Shaping a nanobody against an S23 ribosomal protein

Our target is an S23 ribosomal protein from the Microgenomates group, or possibly one domain of it: MPGNRGIWICLKRSYNSHAIGIQWAYNCYAMVNRYEDLEIYQISVEIAVEVYKLTKKFPRQEIYGITDQLKRAVTSIGANIAEGFGRFYYKDKLVFFYHSRGSLFEVKHFLEIAFRMGYITEEEKNNLFVKLNNLSVKLNNFISSIGKQ

The starting binder is a nanobody of 124 residues: QVQLQQSGGGLVQAGGSLRLSCAASGRTSDIYRMGWFRQAPGKEREFVGGIRWSFGTTTYADSVRGRFTISRDDAKATVYLQMNSLKPEDTAVYYCATGDSPLVIIFEEAYDIWGQGTQVTVSS

All structures and effects here are computational, so each verdict comes from a predicted complex and none from an experiment. Residues are numbered sequentially along each chain, without an antibody numbering scheme.

The nanobody sits across a mostly helical surface that includes the target's acidic D37, E39 and E46 and its basic K138. In CDR1, R33 forms a salt bridge with target E39. In CDR2, R52 pairs with target E39 and E46, while F55 rests on target I43, I47 and K131. In CDR3, D100 pairs with target K138, P102 lies against target I9 and F142, and the backbones of P102 and V104 hydrogen-bond to those of target E39 and D37. Each mutant is built on, and compared with, the best design so far, which we call the template.

We begin with Y32D in CDR1, where the tyrosine only grazes target N134 and K138. With this replacement in place, the binder is predicted to outperform the template. D32 forms a salt bridge with K138, although the R33 bridge to target E39 and some CDR2 packing disappear. A carboxylate probably makes better use of the nearby lysine than a loosely placed ring does. Y32D is carried forward.

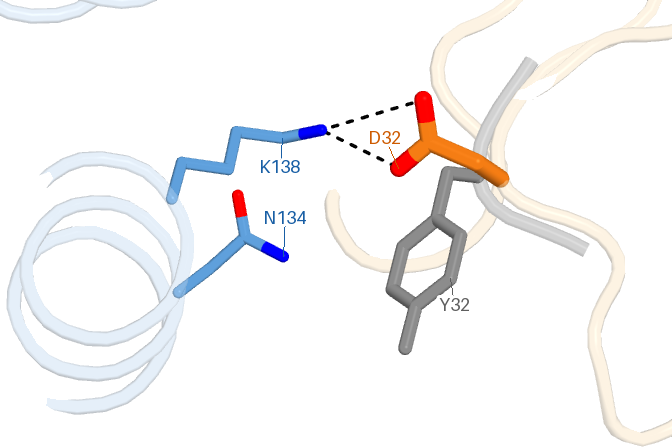
Y32D beside target N134 and K138, with the old side chain in gray, the new one in orange and target residues in blue. These views use one predicted model apiece and draw its polar contacts as dashes; the text follows the consensus of the predictions, so the two can differ.

The next mutant combines R33F, L103Y, V104R and F107Y. In the template, R33 lies near the like charge of target K138, L103 touches target V32, V104 meets target D37 and Q42, and F107 also leans on D37. Set against the target, the mutant shows a large predicted loss in affinity. It has no reliable placement, so we cannot read new contacts or blame any one replacement. The template stays.

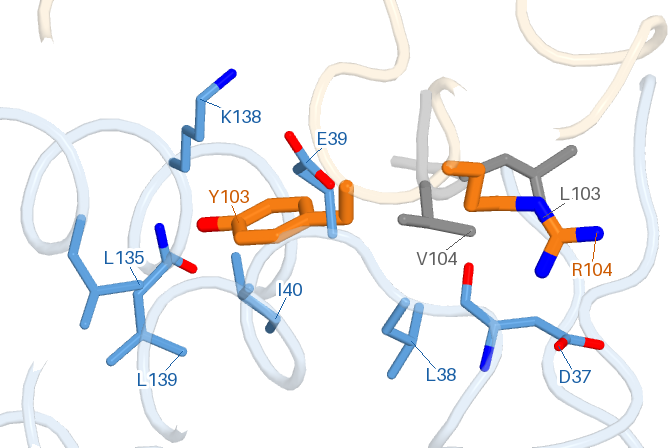
L103Y and V104R laid onto the template's pose, near target D37, L38, E39 and K138.

Now take R33N, R52N, V104R and F107N. Besides the contacts just described for R33, V104 and F107, this set involves R52, which bridges to target E39 and E46 and lies against I43. Our model estimates that it greatly diminishes binding, and again no trustworthy pose emerges. Removing the arginine that faces an acidic patch is a plausible cause, but both this mutant and the previous one also lose R33 and carry V104R. We keep the template.

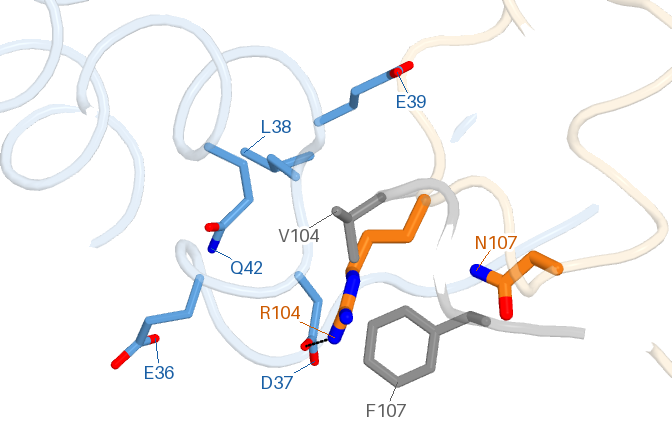
V104R and F107N near target D37, L38, E39 and Q42.

I105G removes a CDR3 side chain that only brushes target E39. Basically, the replacement leaves predicted binding where it was. Glycine is just as marginal a contact, and R52 stops packing against E39. The isoleucine seems to contribute little in this pose, and the template is unchanged.

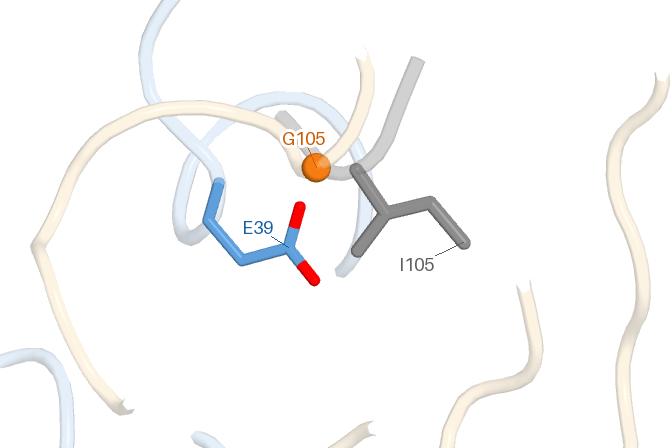
I105G next to target E39.

L103F changes the CDR3 leucine that rests on target V32. Under this replacement, predicted binding is better. The phenylalanine reaches target A30 as well as V32, so the broader ring likely covers more of this small nonpolar patch on a strand. L103F joins the template.

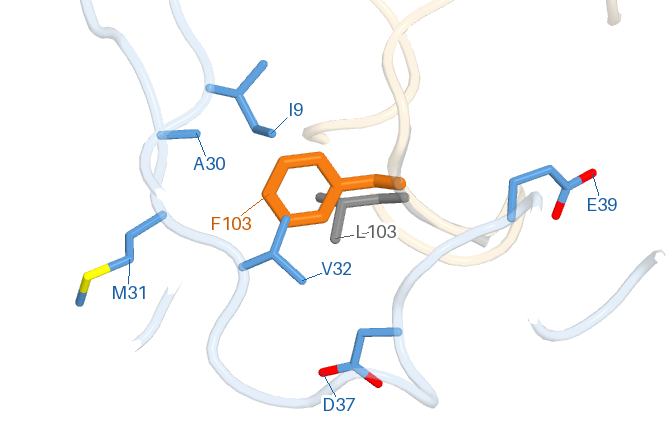
L103F with target A30, V32 and neighboring residues.

F107R replaces a CDR3 ring that lies against target D37. With arginine in place, the binder is expected to outperform the template. R107 makes a salt bridge with D37, though it also approaches the positive charge of target R34, and V104 loses contact with target L38. Giving the aspartate a charged partner apparently outweighs these costs. We carry F107R forward.

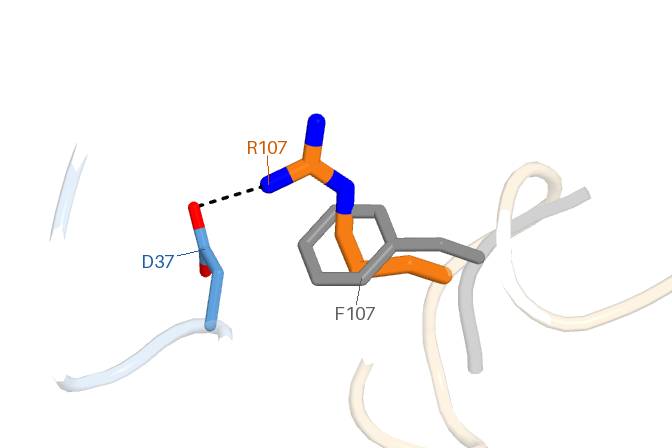
F107R beside target D37.

F103L returns leucine to the position where phenylalanine covers target A30 and V32. The computed result is a loss in affinity. Leucine now only skims target V32, D37 and E39, and P102 comes away from target F142, although V104 regains target L38. This supports the idea that the ring fills the patch better in this pose, and F103 stays.

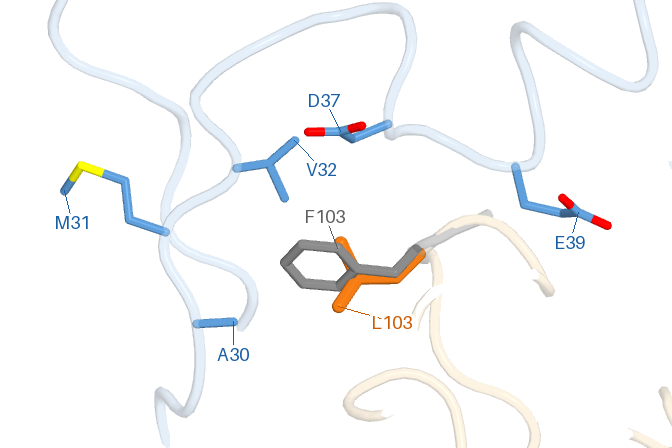
F103L near target A30, V32, D37 and E39.

The next mutant rewrites much of CDR3 with D100N, S101D, P102G and I105F. In the template, D100 has no steady partner, while S101 and I105 lightly touch target Y29 and E39, respectively. P102 lies on target I9 and F142 and makes a backbone hydrogen bond with E39. Our model estimates that the combination boosts binding, and it becomes the template.

The pose shifts. N100 makes a hydrogen bond with target K138 that involves the backbone. D101 lies along K138 and hydrogen-bonds to target N141, despite being near the like charge of E39. G102 grazes Y29, and F105 packs against E39. F103 leaves A30 and V32 for target I9, N141, F142 and S145, and it takes over the backbone bond with E39, while V104 loses its backbone bond with D37. In CDR1, D32 gains a hydrogen bond to target N134 while nearing E39, and R33 recovers its bridge to E39. The loop appears to have found a better seating, but this mutant cannot tell us which replacement is responsible.

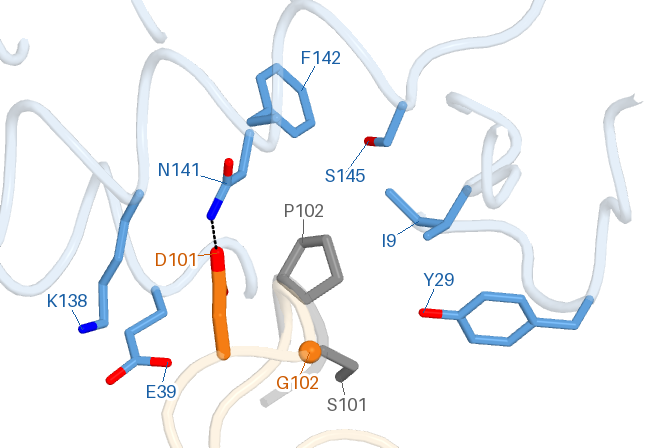
P102G and S101D among target I9, Y29, E39, K138, N141 and F142.

G102P puts proline back where glycine now makes only glancing contact with target Y29. This pushes predicted binding sharply downward. The proline touches target K138, and D101 trades its hydrogen bond to target N141 for one to Y29. Proline restricts the backbone, so it probably prevents the shape this version of the loop needs. We keep glycine.

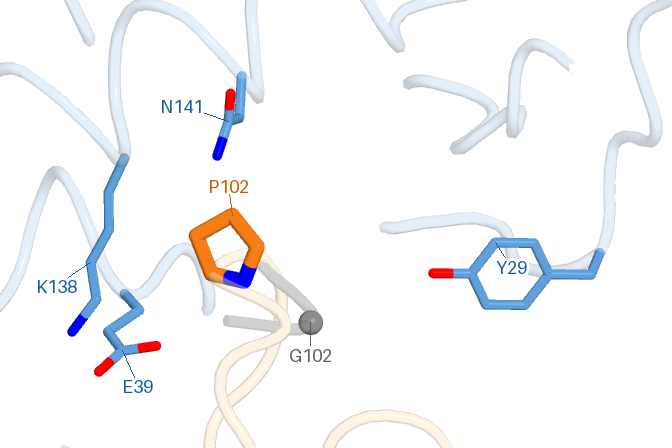
G102P near target Y29, E39, K138 and N141.

F103A trims the ring that now sits against target I9, N141, F142 and S145. Under this replacement, modelled binding is essentially unaffected. Alanine still touches I9 and keeps the backbone hydrogen bond with target E39. The ring that helps in the earlier pose seems dispensable in this one, perhaps because the backbone does the work. Notice that a well-surrounded side chain need not be an important one. The template retains F103.

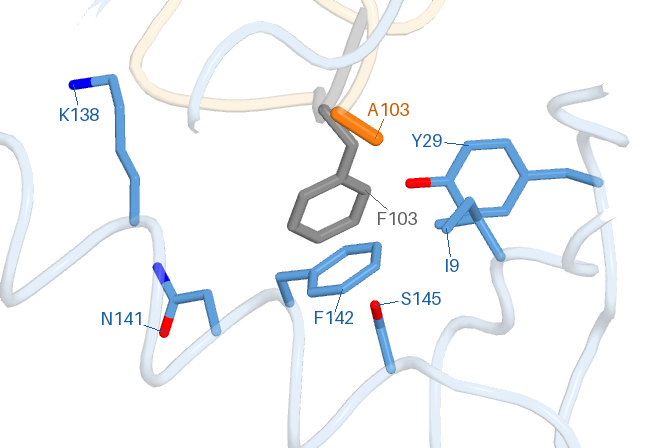
F103A with target I9, N141, F142 and S145.

F105L swaps the ring lying against target E39 for a branched aliphatic side chain. With leucine in place, the binder is predicted to fall far short of the template. L105 still contacts E39, but D32 loses its hydrogen bond to target N134. A flat ring may support the pose better, though the contacts hardly explain so large a drop. F105 stays.

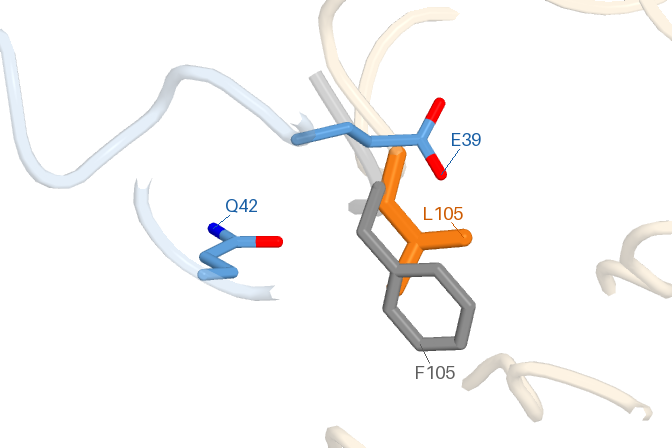
F105L beside target E39 and Q42.

F105W puts a larger ring in place of the same phenylalanine on target E39. This mutant shows a large computed loss in affinity. Tryptophan keeps the E39 contact and adds a hydrogen bond to target Q42, and D32, R33 and N100 pick up contacts too. However, the hydrogen bonds from D32 to target N134 and from D101 to target N141 break, and F103 leaves N141. Taken with leucine, this suggests that the position now needs phenylalanine's particular size and shape, so we keep it.

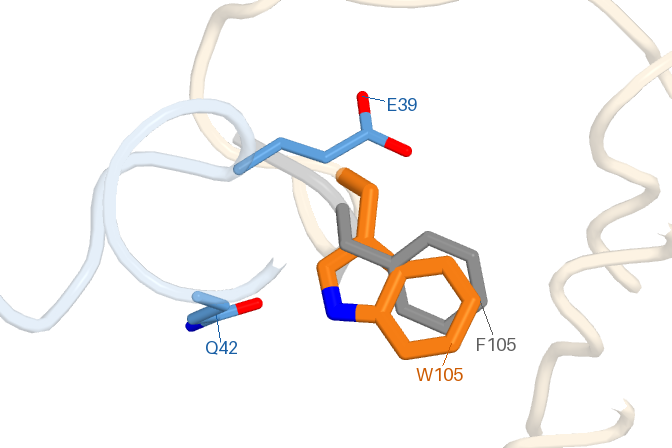
F105W beside target E39 and Q42.

G102S adds a small polar side chain at the glycine that skims target Y29. Our model estimates that it diminishes binding. Serine merely brushes target E39, and D101 is no longer close to that glutamate. Since both serine and proline are disfavored, the loop probably depends on glycine's backbone freedom or its lack of bulk. The template stands.

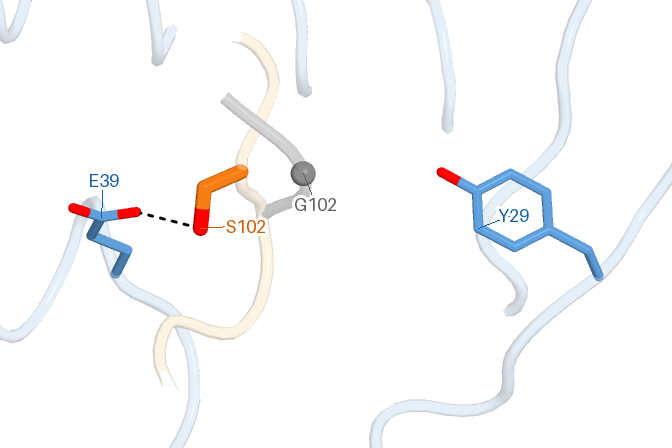
G102S near target Y29 and E39.

Consider R52N, D101E, F103L and F105G together. In the template, R52 bridges to target E39 and E46, hydrogen-bonds to Q42 and touches I43. D101 engages target K138 and N141, F103 sits by target I9 and F142, and F105 covers E39. The set drives predicted binding far downward and leaves no dependable pose. Losing R52 or F105 could plausibly do this, but the effects cannot be separated. None of the replacements is kept.

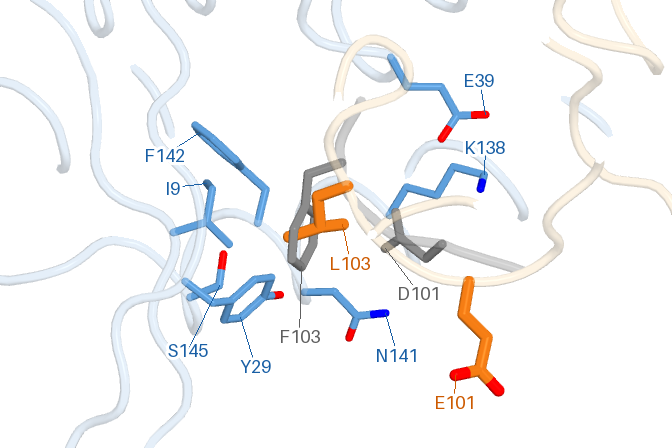
F103L and D101E among target I9, E39, K138, N141 and F142.

R107L replaces an arginine that, in the shifted pose, hydrogen-bonds to the backbone of target M31. Under this replacement, predicted binding is worse. Leucine only grazes target Y29 and A30, and D101 loses its bond to target N141. In both poses arginine finds a polar partner that a nonpolar side chain cannot use, which likely explains the preference. R107 remains.

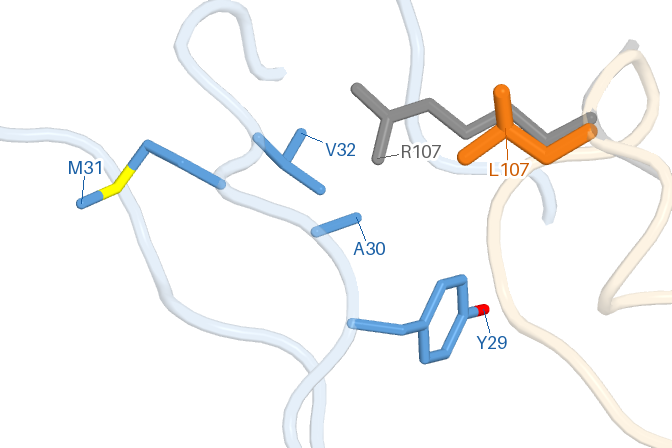
R107L near target Y29, A30, M31 and V32.

D32T changes the CDR1 aspartate that pairs with target K138 and hydrogen-bonds to N134, close to E39. With threonine in place, the binder is predicted to do much worse than the template. T32 makes only faint contact with K138, and D101 again loses target N141. Tyrosine and threonine both carry a hydroxyl and both trail aspartate, so the negative charge is probably what matters. We keep D32.

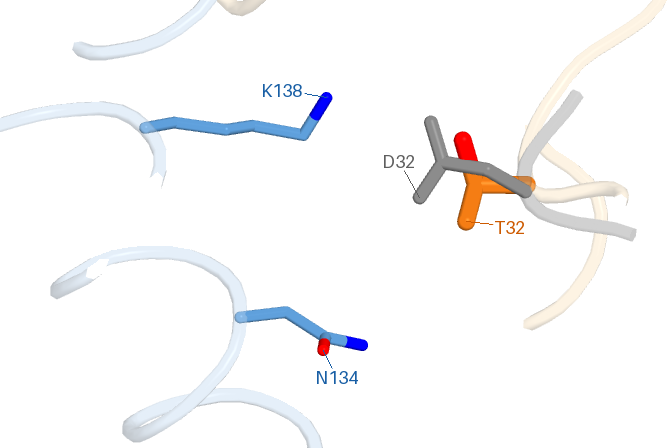
D32T beside target N134 and K138.

The best design overall therefore carries Y32D, D100N, S101D, P102G, L103F, I105F and F107R. It is predicted to bind far better than the starting nanobody, with a confidently modelled interface.

Its sequence is: QVQLQQSGGGLVQAGGSLRLSCAASGRTSDIDRMGWFRQAPGKEREFVGGIRWSFGTTTYADSVRGRFTISRDDAKATVYLQMNSLKPEDTAVYYCATGNDGFVFIREEAYDIWGQGTQVTVSS

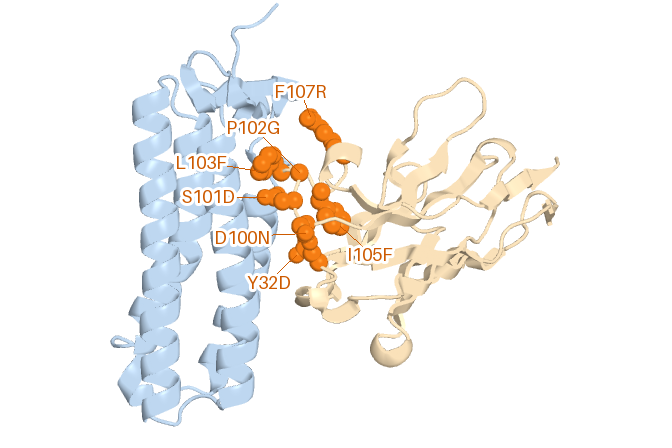
The whole final complex, with the target in pale blue, the binder in pale orange and side chains that differ from the start as orange spheres.

What does this target want from a binder? The predictions favor aspartate at binder position 32, facing target K138 and N134. In CDR3 they favor glycine at 102, phenylalanine at 105 against target E39, and arginine at 107 reaching the backbone of target M31. N100 and D101 lie by target K138, with D101 also bonding to N141, though neither is tested alone. Position 103 supplies a backbone bond to E39 and, in the final pose, accepts alanine as readily as phenylalanine.

The favored designs also keep R33 and R52 opposite the target's acidic E39 and E46, and F55 on its nonpolar I43 and I47, although no mutant isolates their value. The predictions argue against tyrosine or threonine at 32, proline or serine at 102 in the reshaped loop, leucine or tryptophan at 105, and leucine at 107. They also disfavor every tested combination that removes R33 or R52.